# Designing a minibinder for ribosomal RNA large subunit methyltransferase H

Target sequence: MNISIISIGKLKEKYLKQGIAEYLKRLSAYAKVEVIELPDEKAPENLSEAEMLIVKEKEGIRILDKISDDTHVIALAIEGKQKSSEEFAVSLDRLATYGKSKVAFVIGGSLGLSSEVMKRSNESLSFSKMTLPHQLMRLVLLEQVYRAFRINRGEPYHK

Starting binder: SKAEKEMAKLLRWMAEDYAEMRKEDYEEAGGESEEERAELEKDLAEFEKAYKNGASVKELEKLLEKLFSQ

This is the structural model for those sequences.
């Protein structure tokens, strides 16, 4: 199974870089996991609604350029489905069992994901009803993916 | 603010999660990792003290940076 984490924006905090690197190292025992970091668009403070849509669309094109037609796409969005770690582990195992060899998680920038990315997405996932900084979502996602593989392999993992 | 409190809770959860994961590593390595385990526990205790005292998100991020260096 090949897992891509496609995200908008550069990591700014050292702890995010450290944590992501640690989980990627541990994940290498279970799957091919890569993080694809794409540039964000400059977004001044007082963008109009129309200007916000243009920024999201440009970022969306960059995301979609990294996704092949046969990739199963999971959008991270507040309005997405919340899952327990056990439910998430089951969902990943089912994707592997039904021959989905390529899975991409997509994380938008500060303005969120474009409608075109959402239309391409096969499902949506939410970690919280609250807005989290998009860079922190990248670390949380990697931890949850690691936990899912531990669960599916019957390996010890703290609760 | 409410958002800052929720962020701090998430950072605390990540600190605890990371520390437990590392404790499992030390238990597998045996006694020669005792100093590393002690430093991990010291860094976690520092984080927890700051969290309970209402430290800012930025302060908690710096403490997490220190913890993740273990």
């Amino acid at each position: 199974m090949n897992i891509s984490i496609i995200s908008i924006g550069k990591l700014k905090e050292k702890y995010l870089k450290q944590g992501i690197a640690e989980y990627l190292k541990r994940l290498s025992a279970y799957a091919k996991v890569e993080v694809i970091e794409l540039p964000d668009e400059k977004a001044p403070e007082n963008l109009s609604e129309a200007e916000m849509l243009i920024v999201k669309e440009k970022e969306g094109i960059r995301i979609l350029d990294k996704i092949s037609d046969d990739t199963h796409v999971i959008a991270l969005a507040i309005e997405g489905k919340q899952k327990s770690s056990e439910e998430f582990a089951v969902s990943l195992d089912r994707l592997a069992t039904y021959g989905k060899s390529k899975v991409a998680f997509v994380i938008g920038g500060s303005l969120g994901l474009s409608s075109e990315v959402m239309k391409r997405s096969n499902e949506s996932l939410s970690f919280s009803k609250m807005t989290l900084p998009h860079q922190l979502m990248r670390l949380v996602l990697l931890e949850q993916v690691y936990r899912a593989f531990r669960i599916n392999r019957g390996e010890p993992y703290h609760k | 603010s409410k958002a800052e409190k929720e962020m701090a809770k998430l950072l605390r959860w990540m600190a605890e999660d990371y520390a437990e994961m590392r404790k499992e590593d030390y238990e597998e390595a045996g006694g020669e990792s005792e100093e590393e385990r002690a430093e991990l526990e010291k860094d976690l205790a520092e984080f927890e003290k700051a969290y309970k005292n209402g430290a800012s998100v930025k302060e908690l991020e710096k403490l997490l940076e220190k913890l993740f260096s273990q």

All structures and changes in binding described here are computed predictions, not measurements.

## Helix 1 and neighboring contacts from helix 3

Variant 1 applies L10F/E24R to the starting binder, the first parent. Binder Leu10 rests against target Leu132, Leu136 and Val140, while Glu24 only grazes target Arg150 and Pro156. How does the variant compare?

Result: It ranks worse and is dropped. Phe10 loses target Leu132, although binder Tyr18 gains contact with target Glu22. Arg24 remains peripheral. The ring may fit this aliphatic patch poorly, but neither mutation is tested alone.

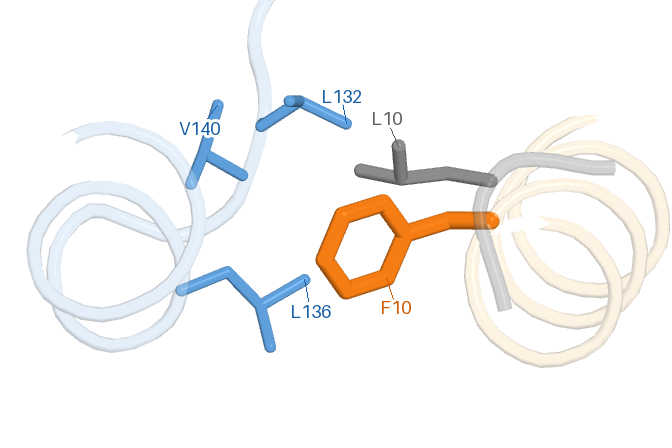
L10F beside target Leu132, Leu136 and Val140, with the old side chain gray, the new one orange and target residues blue. Throughout, dashed lines are the polar contacts of just the one model drawn; the discussion ignores those that don't recur across predictions.

Variant 2 is D17R/R22L/E61L. Binder Asp17 forms a salt bridge with target Arg147 and hydrogen bonds with Tyr23 and Tyr157. Binder Arg22 and Glu61 lie near like charges, target Arg26 and Glu13 respectively, and Glu61 hydrogen-bonds to target Tyr15. What does changing these charges do?

Result: The calculation strongly disfavors it and finds no reliable pose, so the parent stays. Repulsion between Arg17 and target Arg147 may outweigh any relief elsewhere.

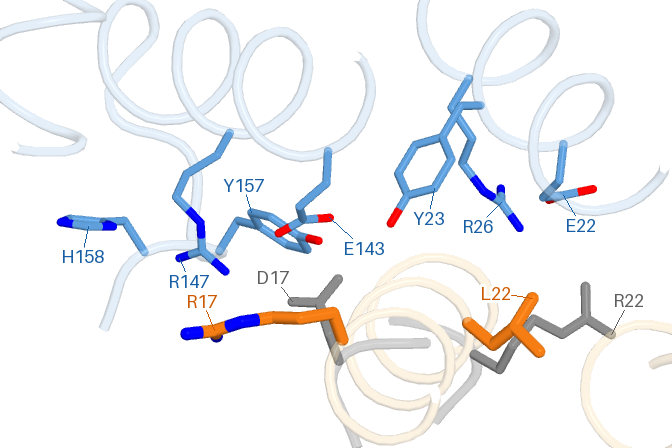
D17R/R22L near target residues including Tyr23, Arg26 and Arg147.

Variant 3, D25E, lengthens the binder acid that pairs with target Arg26. Does one extra methylene matter?

Result: It is predicted to stabilize the complex, and this variant becomes the parent. Glu25 keeps the salt bridge and also lies against Arg26, probably thanks to its longer reach. Binder Tyr18 gains a hydrogen bond to target Glu22, and binder Glu28 a salt bridge with target Arg150.

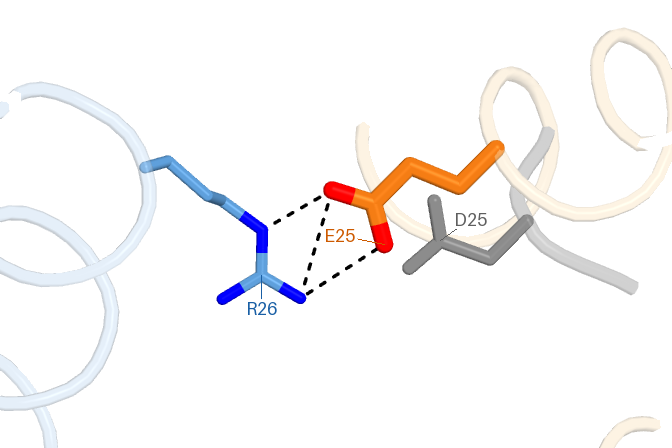
D25E beside target Arg26.

Variant 4 is D17N/Y18E/E25D. Binder Asp17 engages target Tyr23 and Arg147, Tyr18 lies against target Glu22 and Tyr23, and Glu25 pairs with target Arg26. What follows from rearranging the acids?

Result: The variant ranks far worse, cannot be placed with confidence and is discarded. Plausibly, Asn17 forfeits a salt bridge while Glu18 repels target Glu22; E25D also undoes the earlier gain.

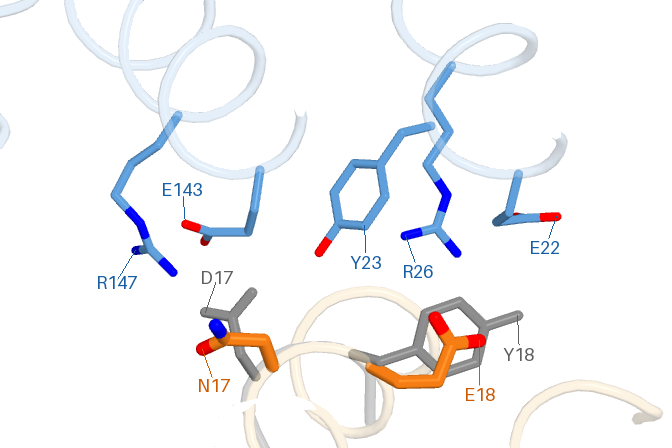
D17N/Y18E near target residues including Glu22, Tyr23 and Arg147.

Variant 5 is E6K/Y18R/E24M. Binder Glu6 touches target Met130, Tyr18 hydrogen-bonds to target Glu22, and Glu24 now hydrogen-bonds to target His158. How does a more positive helix fare?

Result: Binding is predicted to be greatly impaired, and the parent stands. No dependable pose emerges, so blaming the lost ring or hydrogen bonds is conjecture.

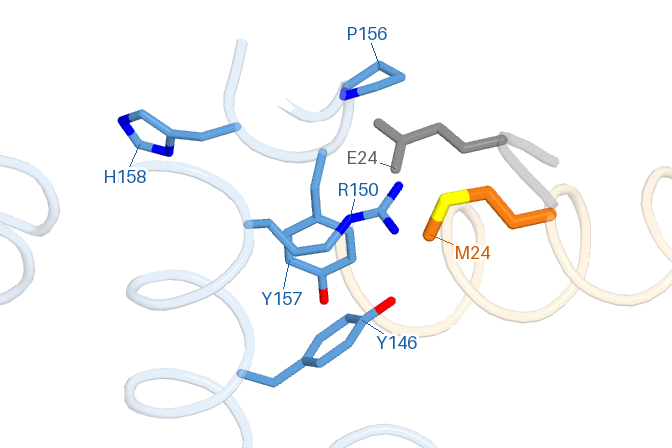
E24M near target residues including Arg150, Tyr157 and His158.

Variant 6 is M21W. Binder Met21 nestles among target Tyr23, Arg26 and Tyr146. How does an indole ring suit this site?

Result: It is strongly disfavored, gives no trustworthy pose and is not kept. In this parent, a large rigid ring may fail to fit where flexible methionine does.

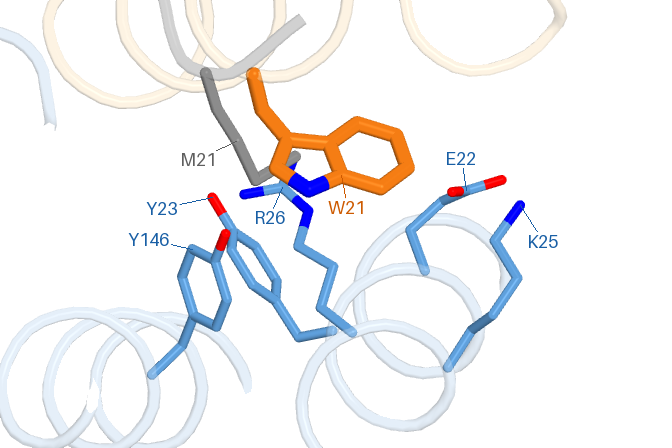
M21W near target residues including Tyr23, Arg26 and Tyr146.

Variant 7 is E24I/F68Q. Binder Glu24 contacts target Tyr157 and His158, while Phe68, on helix 3, covers target Tyr15, Gln18, Gly19 and Leu139. What happens when one site turns nonpolar and the other polar?

Result: The pair is predicted to destabilize the complex greatly, leaving the pose uncertain, and is rejected. Lost aromatic packing is a plausible cause, though E24I may contribute.

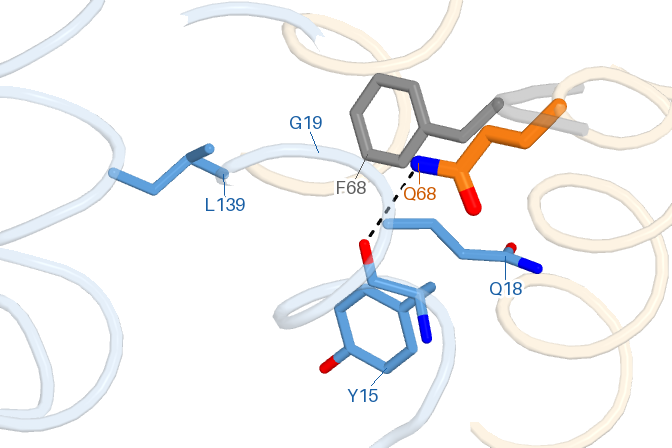
F68Q beside target Tyr15, Gln18, Gly19 and Leu139.

## The N-terminal end of helix 1

Variant 8 is E6Q/L10I. Binder Glu6 leans on target Met130, and Leu10 on target Leu132, Leu136 and Val140. What do these conservative mutations do?

Result: They are predicted to improve binding and are carried forward. The binder shifts: Ile10 retains Val140, and Gln6 just brushes target Phe127. Binder Ala3 gains a backbone hydrogen bond to target Ser128 and contact with Lys129, and binder Glu4 meets target Met130. Binder Met7 leaves target Pro133 and Leu136, and Leu11 leaves target Tyr15. The new loop contacts may outweigh these losses, but neither mutation can be credited alone.

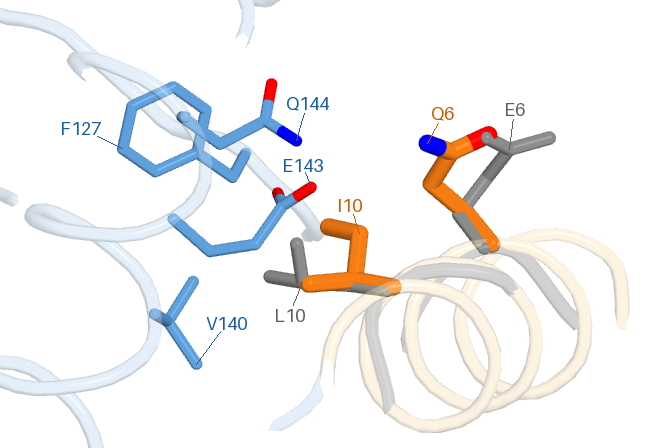
E6Q/L10I near target Phe127, Val140, Glu143 and Gln144, with the old binder laid onto the new pose.

## The middle of helix 1

Variant 9 applies M21W to the new parent. Binder Met21 now touches target Glu22, Tyr23, Arg26 and Tyr146, and its backbone hydrogen-bonds to Arg26. How does tryptophan fare here?

Result: It ranks worse, so Met21 stays. Trp21 keeps the same neighbors, and binder Gln6 gains a hydrogen bond to target Gln82. The backbone bond to Arg26 disappears, which may be part of the cost.

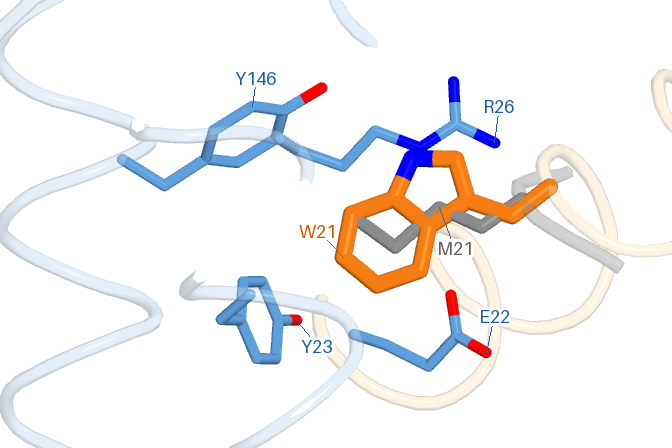
M21W among target Glu22, Tyr23, Arg26 and Tyr146.

Variant 10, M21Y/E61F, replaces that same methionine along with binder Glu61, which now touches target Leu136 from helix 3. What is the effect of aromatic rings at both sites?

Result: The calculation heavily disfavors the pair, and the parent remains. Crowding is conceivable, but without a credible pose the contacts offer no explanation.

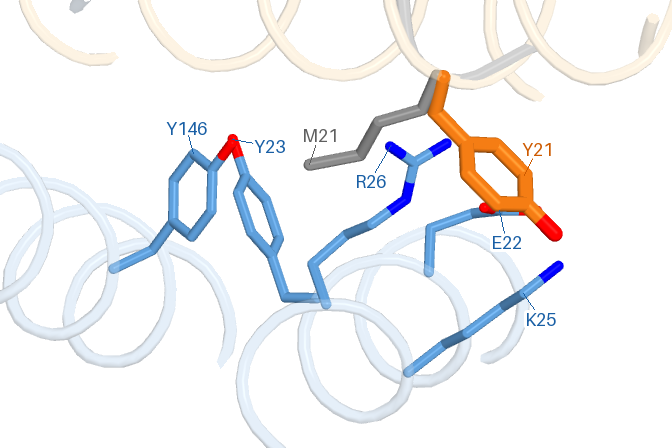
M21Y, laid onto the earlier design's pose, near target residues including Tyr23, Arg26 and Tyr146.

Variant 11 is Y18M. Binder Tyr18 hydrogen-bonds to target Gln18 and rests on target Glu22. How does a flexible, nonpolar chain compare?

Result: It ranks far worse and is set aside. Met18 still touches Glu22 but loses the hydrogen bond. The binder shifts, with Met7 and Ile10 reaching target Leu136 as Ala3 and Glu4 release the target's Ser128–Met130 loop. Tyrosine may therefore help position the whole helix.

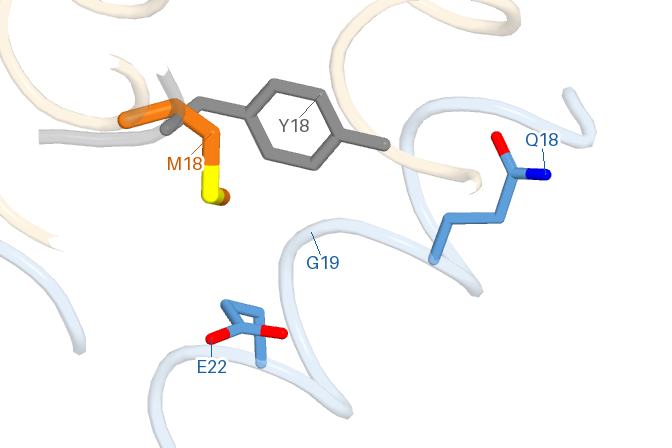
Y18M beside target Gln18, Gly19 and Glu22.

## Helix 3 against target Tyr15

Variant 12 is E65W. Binder Glu65 lies against target Tyr15, close to the like charge of target Glu13. What does a neutral ring do here?

Result: It is predicted to impair binding and is not retained. Trp65 still touches Tyr15 and the charge conflict is gone, so the contacts do not explain the loss.

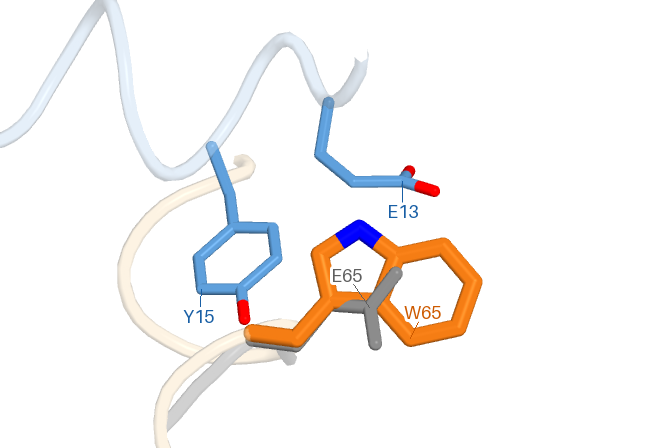
E65W beside target Glu13 and Tyr15.

Variant 13 is F68D. Binder Phe68 sits over target Tyr15 and Gly19. How does a small acid compare?

Result: Strong destabilization is predicted, so Phe68 stays. Asp68 touches target Tyr15 and Gln18, and binder Tyr18 and Glu61 gain hydrogen bonds to Tyr15. However, Tyr18 leaves target Glu22, and binder Met21 loses target Tyr146 and its backbone bond to Arg26. A carboxylate is costly to remove from water and probably covers this surface less well than a ring.

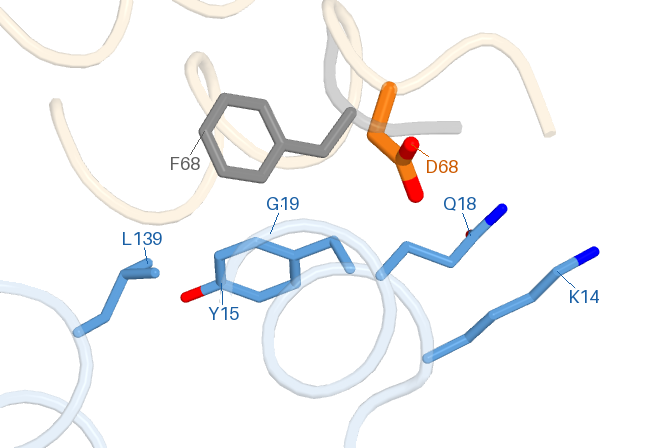
F68D near target residues including Tyr15, Gln18 and Gly19.

## Exposed and target-facing sites across the binder

Variant 14 is K9Q. Binder Lys9, on helix 1, has no lasting contact with the target. Does its charge matter?

Result: The ranking is essentially unchanged, and the parent is kept. Gln9 finds no steady partner either, which probably explains the tolerance.

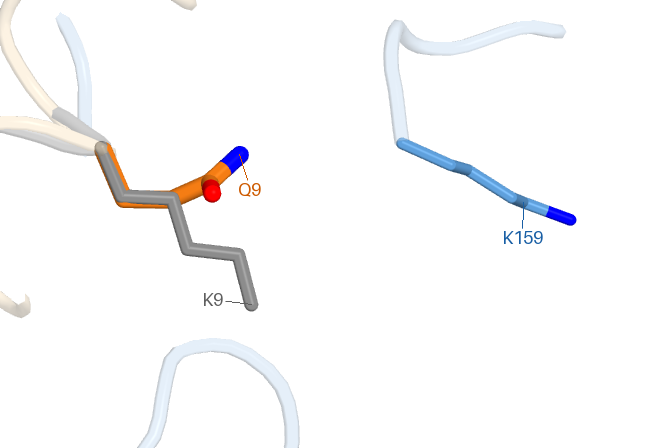
K9Q with target Lys159.

Variant 15 is D17L. Binder Asp17 hydrogen-bonds to target Tyr23 and touches Tyr146, but sits near the target's acidic Glu143. What does a nonpolar side chain of similar shape do?

Result: It ranks far worse, lacks a reliable pose and is dropped. Together with the earlier arginine and asparagine variants, this suggests that the carboxylate's polar contacts outweigh the nearby repulsion.

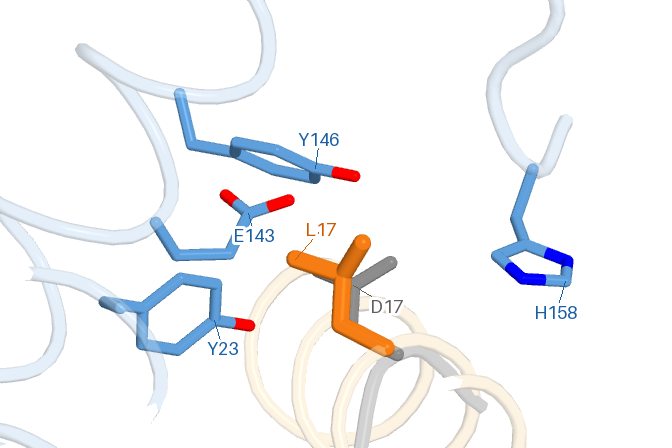
D17L, laid onto the earlier design's pose, near target Tyr23, Glu143, Tyr146 and His158.

Variant 16 is M21W/S33A/E65K. Binder Met21 sits among target Glu22, Tyr23, Arg26 and Tyr146. Binder Ser33, in a loop, has no steady target partner, and Glu65 neighbors target Tyr15 and Glu13. How does the combination fare?

Result: It is favored by the calculation and becomes the parent. Lys65 keeps Tyr15 and forms a salt bridge with Glu13, Trp21 keeps methionine's neighbors, and Ala33 remains unengaged. Since M21W alone ranks worse in the same parent, turning repulsion into attraction at position 65 is the likeliest cause, though no variant isolates it.

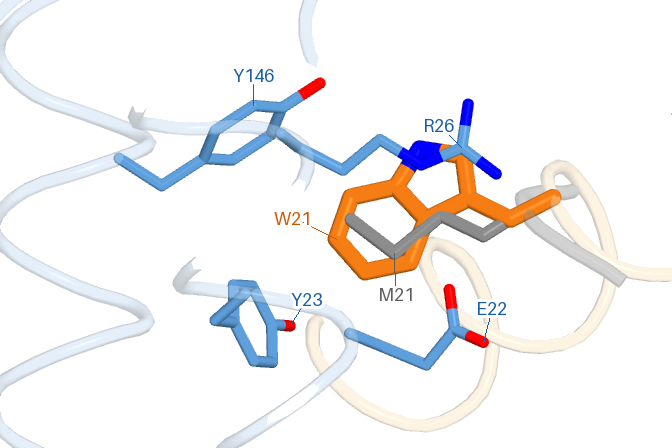
M21W beside target Glu22, Tyr23, Arg26 and Tyr146.

Variant 17 is K2E/L44K/L67I. Binder Lys2, Leu44 and Leu67, on helices 1, 2 and 3 respectively, make no persistent target contact. What comes of changing them together?

Result: Predicted binding stays about the same, and the mutations are not adopted. The new side chains also stay out of the interface, a likely reason, although binder Phe68 gains contact with target Leu139.

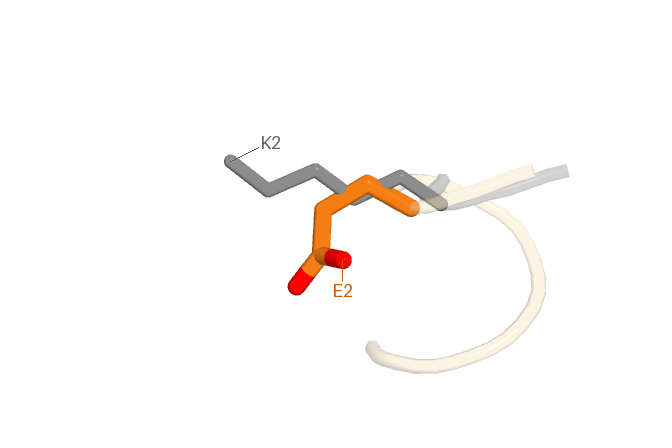
K2E, with no target residue close enough to be drawn.

Variant 18 is M7K/W13Y/E25A. Binder Met7 lies against target Met130, Leu132 and Val140, and Trp13 against target Glu143, Arg147 and His158. Binder Glu25 forms salt bridges with target Lys25 and Arg26. How does the complex respond?

Result: It is predicted to be greatly destabilized, with no convincing pose, and the parent stays. A charge in a hydrophobic patch, a smaller ring and lost salt bridges could each contribute.

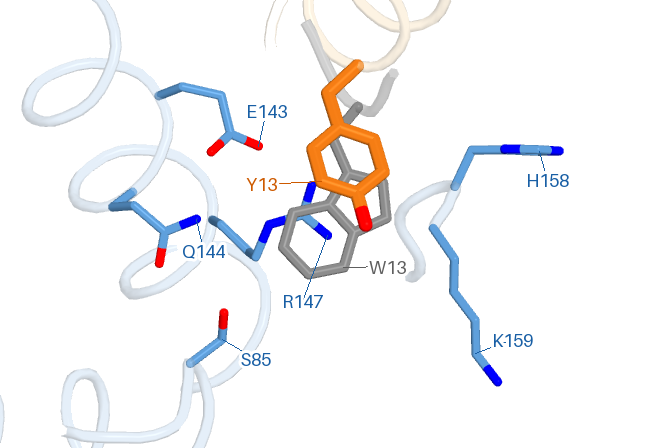
W13Y near target residues including Glu143, Arg147 and His158.

## The whole interface

Variant 16 is the best design overall. It carries E6Q/L10I/M21W/D25E/S33A/E65K, ranks far better than the start and has a confidently predicted interface.

Final binder: SKAEKQMAKILRWMAEDYAEWRKEEYEEAGGEAEEERAELEKDLAEFEKAYKNGASVKELEKLLKKLFSQ

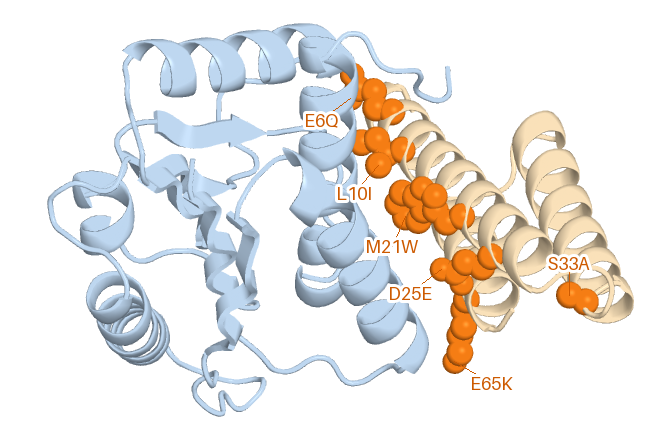
The final complex, with the target pale blue, the binder pale orange and side chains that differ from the start as orange spheres.

The predictions favor a binder whose helix 1 carries most of the interface. Nonpolar Met7, Ile10 and Met14 cover the patch around target Val140, Ala3 and Glu4 meet the target's Ser128–Met130 loop, and Trp13 lies against target Glu143, Arg147 and His158.

Single mutations give the clearest support for binder Asp17 bonding to target Tyr23, Tyr18 bonding to target Gln18, the longer acid Glu25 reaching target Arg26, and aromatic Phe68 covering target Tyr15. A positive residue at binder position 65, facing target Glu13, is favored within a combination. Position 21 takes methionine, with tryptophan favored only alongside S33A/E65K.

The calculations argue against replacing binder Asp17 or Tyr18, making position 68 polar, or simply adding aromatic bulk at positions 10, 21, 61 or 65, although 10 and 61 are tested only in combinations. Variants confined to positions outside the interface leave predicted binding about the same.